# Pairing a minibinder with the strands of a peptidase C-terminal domain protein

The target is a protein from an Acidobacteriota bacterium that contains a peptidase C-terminal archaeal/bacterial domain. The sequence used here may be just one domain of it.

Target sequence: MRRLTLPLAGLLCALGAAACGSSLLSQIPTAPSSSPKTDTFAGQLTTNGGTSFSFTTVASGPVKATLTDVGGGVAIGFSLGTWDGTTCHLVMANDAAVAGAVLSGTASSAGTYCVRVYDPSPSTVTDAVSYSVNVEYPGPKT

Starting minibinder, 93 residues: MSNQEKIREMLEYYKKTKEESTAPLRLPEGSLRVRVNPNGSIVVSISGKNSITAVEEDGKLTFYITLGKKTYEIRVEVEDEENNLYKLTIYEQ

Predicted complex (target, then binder):
Amino acid sequence: MRRLTLPLAGLLCALGAAACGSSLLSQIPTAPSSSPKTDTFAGQLTTNGGTSFSFTTVASGPVKATLTDVGGGVAIGFSLGTWDGTTCHLVMANDAAVAGAVLSGTASSAGTYCVRVYDPSPSTVTDAVSYSVNVEYPGPKT
Amino acid sequence: MSNQEKIREMLEYYKKTKEESTAPLRLPEGSLRVRVNPNGSIVVSISGKNSITAVEEDGKLTFYITLGKKTYEIRVEVEDEENNLYKLTIYEQ
Repeated sequence: MRRLTLPLAGLLCALGAAACGSSLLSQIPTAPSSSPKTDTFAGQLTTNGGTSFSFTTVASGPVKATLTDVGGGVAIGFSLGTWDGTTCHLVMANDAAVAGAVLSGTASSAGTYCVRVYDPSPSTVTDAVSYSVNVEYPGPKT
Repeated sequence: MSNQEKIREMLEYYKKTKEESTAPLRLPEGSLRVRVNPNGSIVVSISGKNSITAVEEDGKLTFYITLGKKTYEIRVEVEDEENNLYKLTIYEQ
């Protein structure tokens, strides 16, 4: 049976919350299967430029990407998507994002995702523009 | 043309051609665009200090889009999994 891929393949989830073991006592809460992790990605965006940053979730759960800082009052491209090893395949975007812009979703399973910042048009970024992005996602247990 | 009709035309173009197709939606609070890529994936785009949240529940994908003080929904349902055909419905209330 072929499986279709939607834009965020991890968002279409079969929950892995099968009843643990054969014992009713196994329903007592244990350590979570993941812990929230935050990565910070920063750099400079050049004319016609674009940069992708991947991150790997270890479980289903919330993903939140925030463009926390952009220099020079320039609105830039900001996006969230799925990572195939070389390309960030976008699911959602903001083509004129300013500091405080948020893109979020639910990762439906463990997988590799990405944020991408980019020059939304050739004349928008005329000098290098600094940026910072925070990504919150389900990371390894601590 | 209503925003729902723009979405329908975008999807019909994709069904015929399997080429990228975009629906620019007319909303008073800001820009919203929906794109279907050749591989069938769907991208929702905004601009400015706005937000998108994508939620999957019961096998359905919903985009919650906040433009200014108003929230819109785009719900994605599979119509033909084999051919990457979807139904997208915008809720403007």

The site centres on two target strands, Leu90 to Asn94 and Val102 to Thr106, with the loop between them and the N-terminal helix nearby. The binder's third strand pairs with the first stretch, and its fourth strand with the second. All structures and outcomes here come from computation, with nothing measured experimentally. Each step is compared with the running best, initially the starting design.

## The third strand and outlying positions

What does E81T do in a binder loop where Glu81 has no lasting contact with the target?

Result: The variant ranks about the same and is not kept. The pose moves, but Thr81 makes no steady contact either.

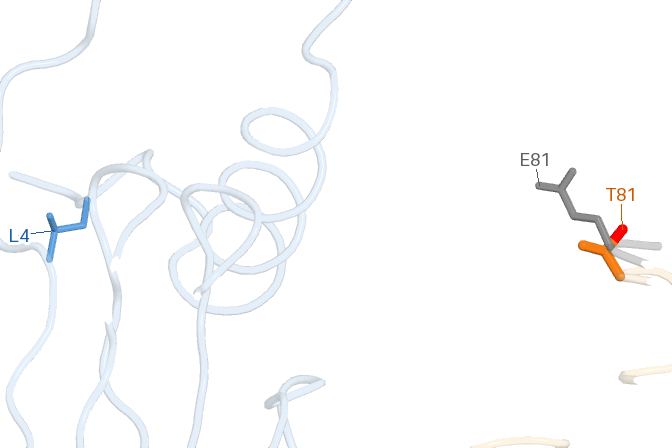
E81T near target Leu4, with the old side chain in gray, the new one in orange and target residues in blue. In every panel, a dashed line is a polar contact in that particular model; the text follows the consensus of the predictions, so the two can differ.

How does S45T fare on the third strand, where binder Ser45 rests against target Ala93?

Result: Predicted affinity is essentially unchanged, so serine stays. Thr45 touches target Asp95 as well as Ala93, while binder Val43 loses target Val91 in the shifted pose. Gain and loss may cancel.

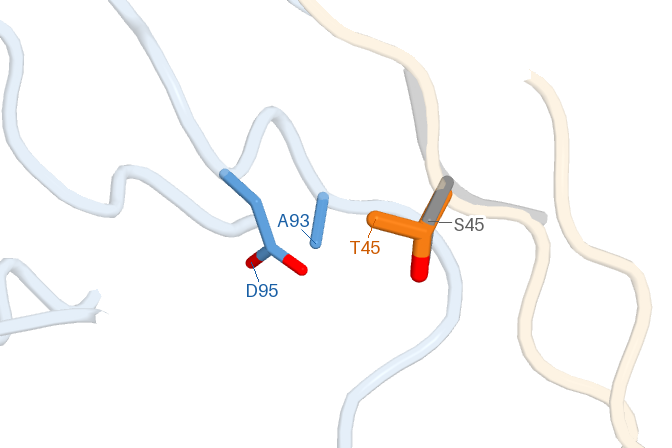
S45T with target Ala93 and Asp95.

What about S41I/S45F/E56M? Binder Ser41 has no steady partner, Ser45 lies on target Ala93, and Glu56 grazes target Leu11.

Result: The trio ranks far worse, and no reliable pose emerges. A phenylalanine ring might crowd the paired strands, but no single change can be blamed.

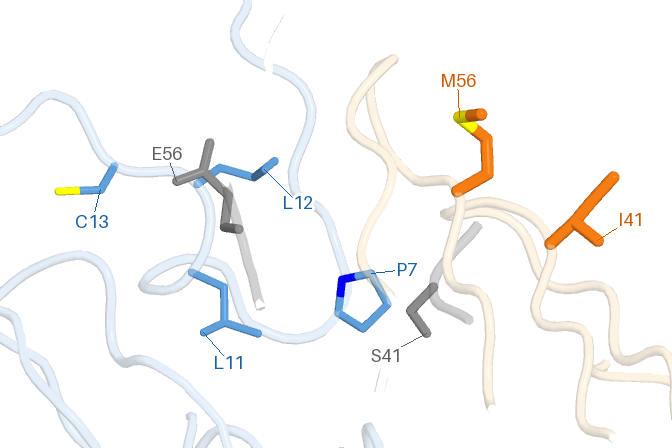
E56M and S41I laid onto the earlier pose, with target Pro7, Leu11, Leu12 and Cys13.

What happens with I46P? Binder Ile46 forms backbone hydrogen bonds with target Ala93 and Asp95 and packs against Asn94.

Result: Affinity is expected to fall sharply, and the binder cannot be placed with confidence. Proline lacks an amide hydrogen and fits strands poorly, so it probably breaks the pairing.

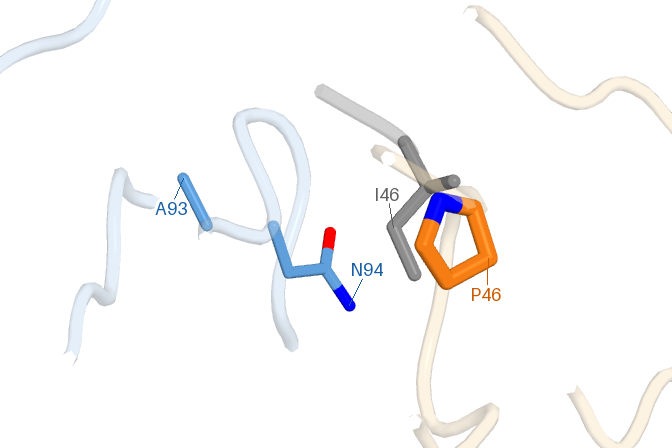
I46P with target Ala93 and Asn94.

## In and around the paired strands

How do the conservative changes R35K/V44I/I52V compare? Binder Arg35 brushes target Leu90, and Val44 pairs with the backbone of Val91 and Ala93. Binder Ile52 packs against target Met92 and Leu103 and pairs with Ser104.

Result: Together they rank much worse. The backbone bonds survive, but Val52 no longer reaches Leu103, Lys35 has no steady contact, and binder Phe63 loses target Val91. Thinner hydrophobic packing is a plausible cause, though the changes are not tested separately.

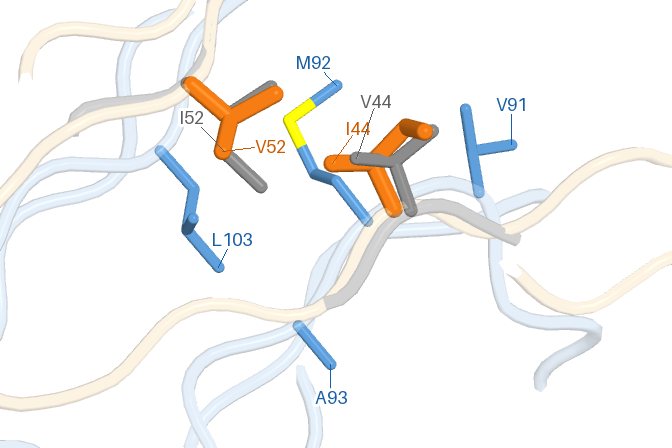
I52V and V44I with target Val91, Met92, Ala93 and Leu103.

What does S45R make of the spot where binder Ser45 meets target Ala93?

Result: The change is expected to reduce affinity greatly, leaving no dependable pose. Although target Asp95 offers an opposite charge nearby, arginine may be too long for a position that tolerates serine and threonine.

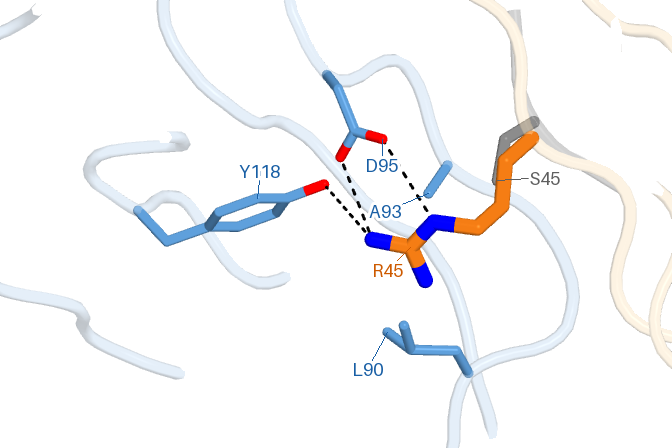
S45R with target Leu90, Ala93, Asp95 and Tyr118.

On the binder's fifth strand, Phe63 packs against target Val91. How does F63L compare?

Result: It ranks far worse. The pose shifts and Leu63 holds no steady contact, suggesting that the aromatic ring provides reach that leucine lacks.

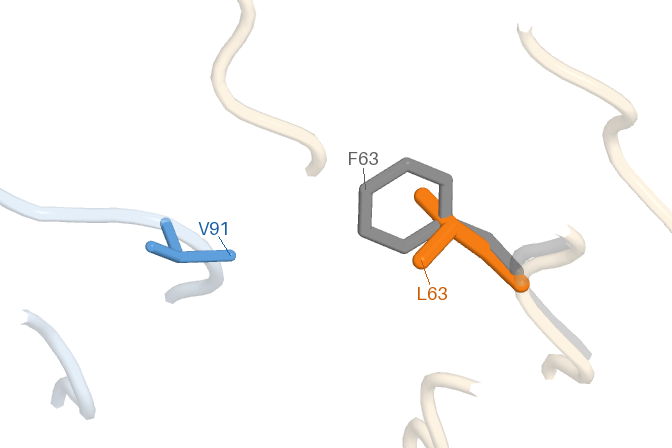
F63L with target Val91.

What does G48P do just past the third strand? The backbone of binder Gly48 hydrogen-bonds to target Asn94 and to the backbone of Ala96.

Result: A large loss of affinity is predicted, with no trustworthy pose. Proline's rigid ring and missing amide hydrogen probably keep the loop from making these bonds.

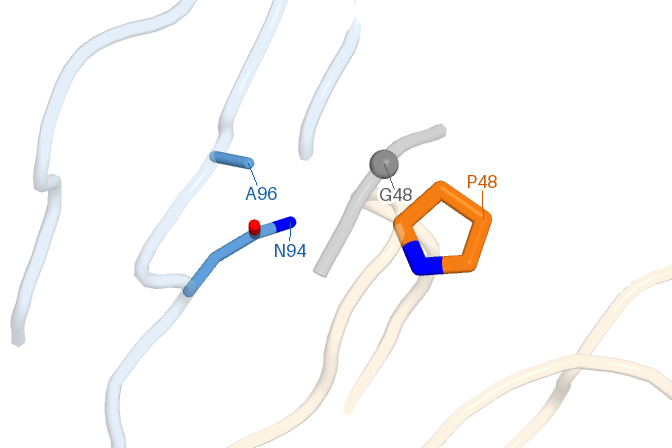
G48P laid onto the earlier pose, with target Asn94 and Ala96.

What follows from D80L on the binder's sixth strand, where Asp80 has no stable target contact?

Result: The design ranks worse, and the starting sequence remains the running best. The pose moves and Leu80 also lacks a partner, so contacts do not explain the decline.

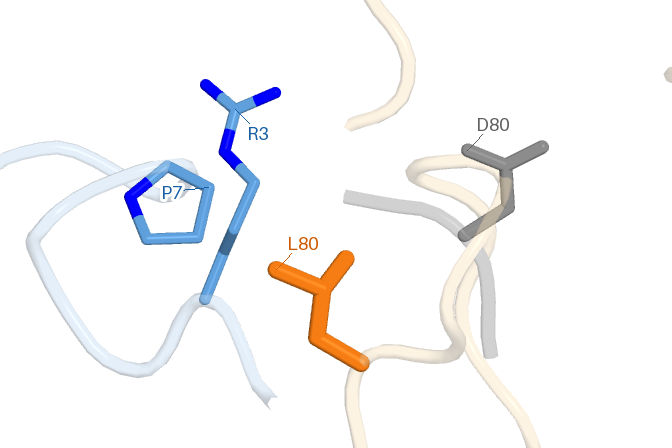
D80L, with the old binder laid onto the new pose, near target Arg3 and Pro7.

## The Val91 and Met92 patch, and positions beyond it

How does S45I/A54L/Y86Q fare? Binder Ser45 touches target Ala93, Ala54 pairs with the backbone of Ser104 and Thr106, and Tyr86 has no steady contact.

Result: The combination is expected to enhance affinity and becomes the running best. In a shifted pose, Ile45 packs against target Ala93 and Asp95, and Leu54 keeps its backbone bonds while reaching Met92. Gln86 has no steady partner. Extra packing along the paired strands may help, but this step cannot divide the credit.

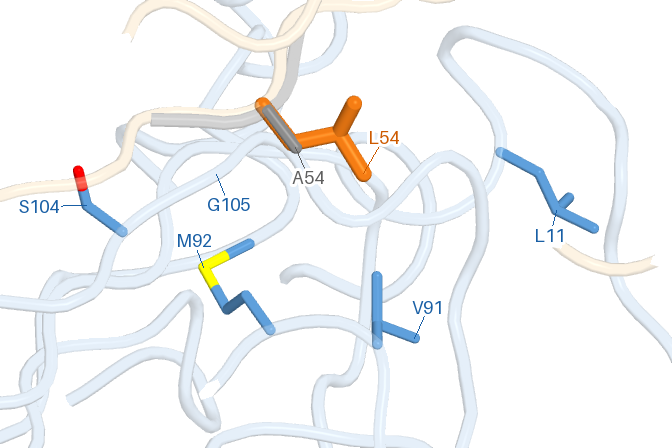
A54L with target Leu11, Val91, Met92, Ser104 and Gly105.

What if Q86Y restores the original residue on the binder's seventh strand, where Gln86 holds no target contact?

Result: The reversal ranks far worse, so glutamine stays. Tyr86 makes no steady contact either, but the pose shifts, binder Leu54 loses its bond to target Thr106, and binder Phe63 loses target Val91. Glutamine therefore matters alongside Ile45 and Leu54, apparently through an indirect effect on how the binder sits.

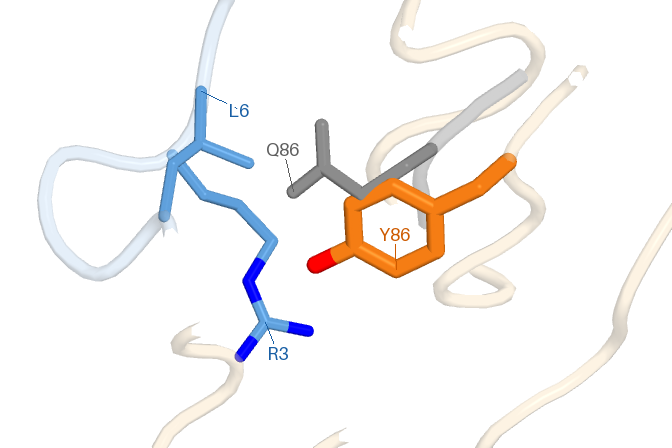
Q86Y, with the old binder laid onto the new pose, near target Arg3 and Leu6.

What is the effect of P24T on the binder's first strand, where Pro24 does not engage the target?

Result: It ranks better and is carried forward. The pose shifts, yet Thr24 makes no steady contact, so the interface offers no direct explanation. Threonine suits strands better than proline and may steady the binder's own sheet.

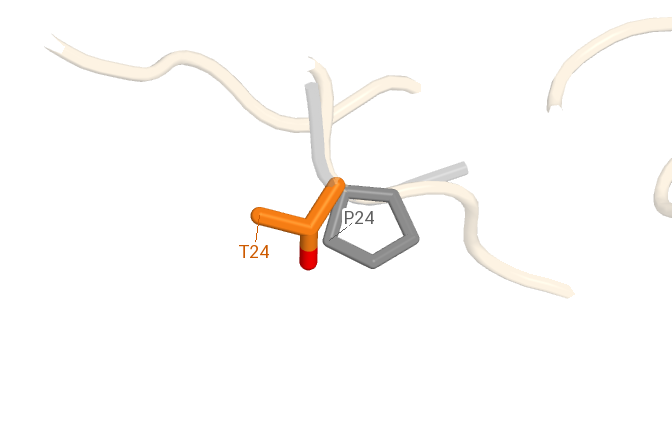
P24T, with no target residue close enough to be drawn.

What does F63Y do by adding a hydroxyl to binder Phe63, the ring that lies against target Val91?

Result: The change is expected to enhance affinity and joins the running best. Tyr63 hydrogen-bonds to the backbone of Val91, and as the pose adjusts, binder Val43 gains target Met92. Tyrosine seems to keep the reach that leucine lacks while adding a polar anchor.

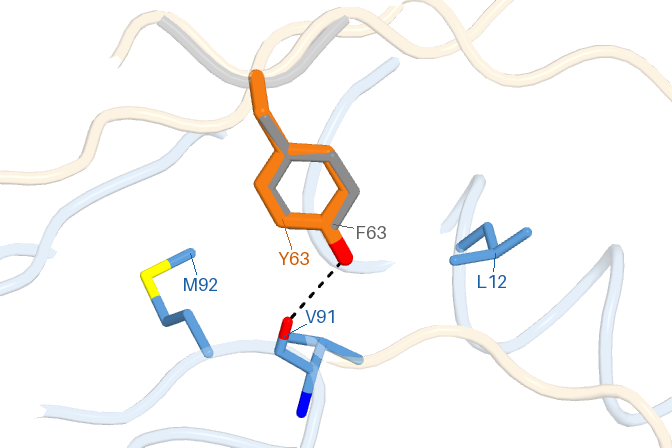
F63Y, with the old binder laid onto the new pose, beside target Leu12, Val91 and Met92.

How does V43L compare, given that binder Val43 now packs against target Leu90, Val91 and Met92?

Result: The ranking holds about level, and valine is retained. Leu43 touches the same residues, and the shifted pose adds a hydrogen bond from binder Ser47 to target Asp95 without evident benefit. Valine apparently covers this patch well enough.

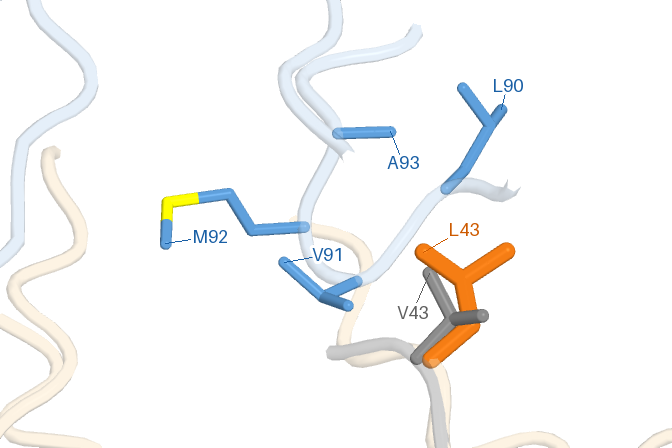
V43L with target Leu90, Val91, Met92 and Ala93.

## The helix side and the strand contacts

What does G40E/E57W/N84K do? Binder Gly40 and Asn84 lightly touch Leu8 and Thr5 of the target helix, respectively, while Glu57 has no steady contact.

Result: This set is expected to reduce affinity substantially. The pose moves and none of the new side chains finds a lasting partner. Larger, charged residues may sit poorly beside the greasy helix, but the slight contacts lost hardly explain the drop, and no change is isolated.

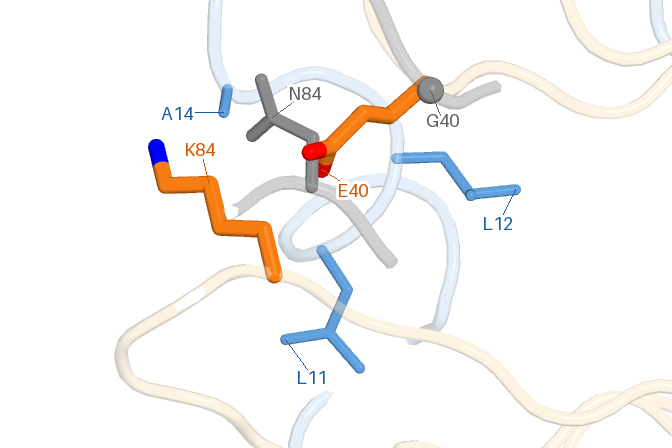
N84K and G40E, with the old binder laid onto the new pose, near target Leu11, Leu12 and Ala14.

What happens with I52H? Binder Ile52 sits against target Met92 and Leu103 and shares backbone hydrogen bonding with Ser104.

Result: The variant ranks far worse. The pose shifts and His52 retains only Met92. A flat, polar ring probably fits this hydrophobic spot badly, and as with the earlier valine, losing Leu103 accompanies a large decline.

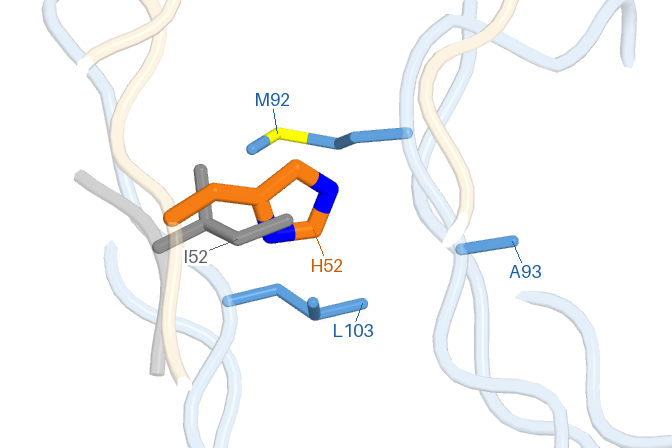
I52H with target Met92, Ala93 and Leu103.

How does R33K/I46P/L54V fare? Binder Arg33 forms a salt bridge with target Asp95, while Ile46 pairs with Ala93 and Asp95 and packs against Asn94. Binder Leu54 by now touches target Leu15 as well as Met92, and pairs with Ser104 and Thr106.

Result: Predicted affinity drops steeply, and no convincing pose is found. I46P did the same alone and could account for it, so little can be learned about the other two changes.

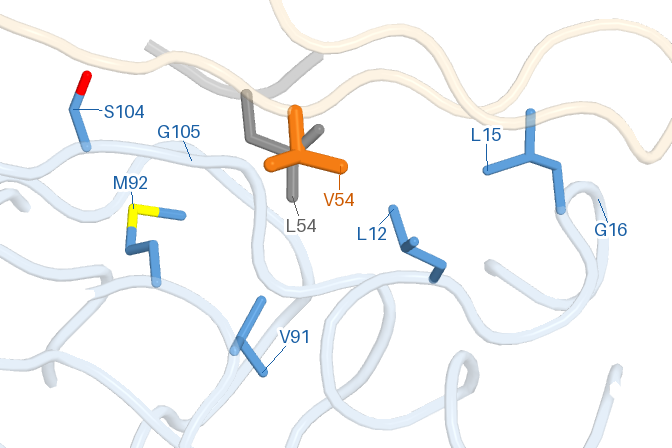
L54V with target Leu12, Leu15, Gly16, Val91, Met92, Ser104 and Gly105.

What comes of V43I/K49R/E82I? Binder Val43 covers target Leu90, Val91 and Met92, while the loop residues Lys49 and Glu82 just skim target Val98 and Met1, respectively.

Result: No real change in affinity is expected, and the set is not adopted. The pose shifts, with Ile43 keeping valine's contacts, Arg49 packing against Val98 and Ile82 holding no steady contact. Position 43 again appears tolerant of similar aliphatic side chains.

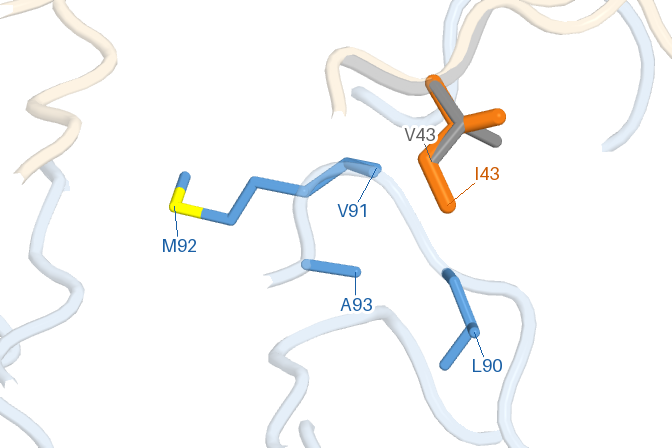
V43I, with the old binder laid onto the new pose, beside target Leu90, Val91, Met92 and Ala93.

## The whole interface

The best design overall carries P24T/S45I/A54L/F63Y/Y86Q. It ranks far better than the start, and its interface is predicted with confidence.

Final sequence: MSNQEKIREMLEYYKKTKEESTATLRLPEGSLRVRVNPNGSIVVIISGKNSITLVEEDGKLTYYITLGKKTYEIRVEVEDEENNLQKLTIYEQ

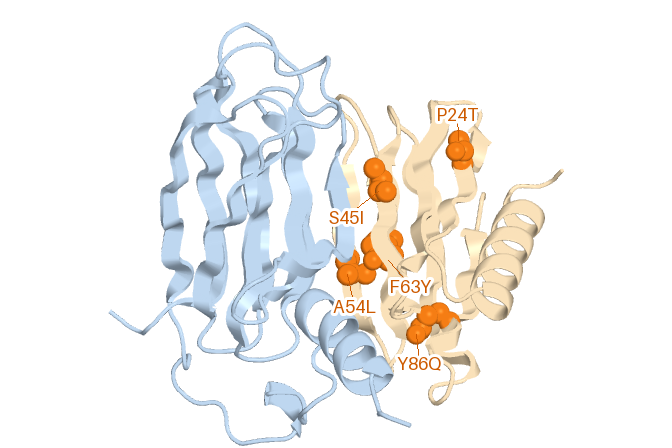
The final complex, with the target in pale blue, the binder in pale orange and side chains that differ from the start as orange spheres.

The predictions favor a binder that pairs with both target strands. Binder positions 44, 46 and 48 supply backbone bonds along target Val91 to Ala96, while 52 and 54 do so with Ser104 and Thr106. Binder Thr53 also hydrogen-bonds to target Ser104, and Arg33 keeps its salt bridge with Asp95.

Around that pairing, the models favor hydrophobic side chains: isoleucine at binder position 52 to span target Met92 and Leu103, and valine, leucine or isoleucine at 43. Tyrosine is preferred at 63 for its bond to the target's Val91 backbone. The best design also has Ile45 and Leu54, neither tested alone, and meets the target helix and adjoining loop through Ser41, Leu54, Glu56 and Leu61. Binder Thr24 and Gln86 are favored despite having no steady target contact.

The predictions argue against proline at binder positions 46 or 48, arginine and possibly other bulky residues at 45, histidine and perhaps valine at 52, leucine at 63 or 80, and a return to tyrosine at 86.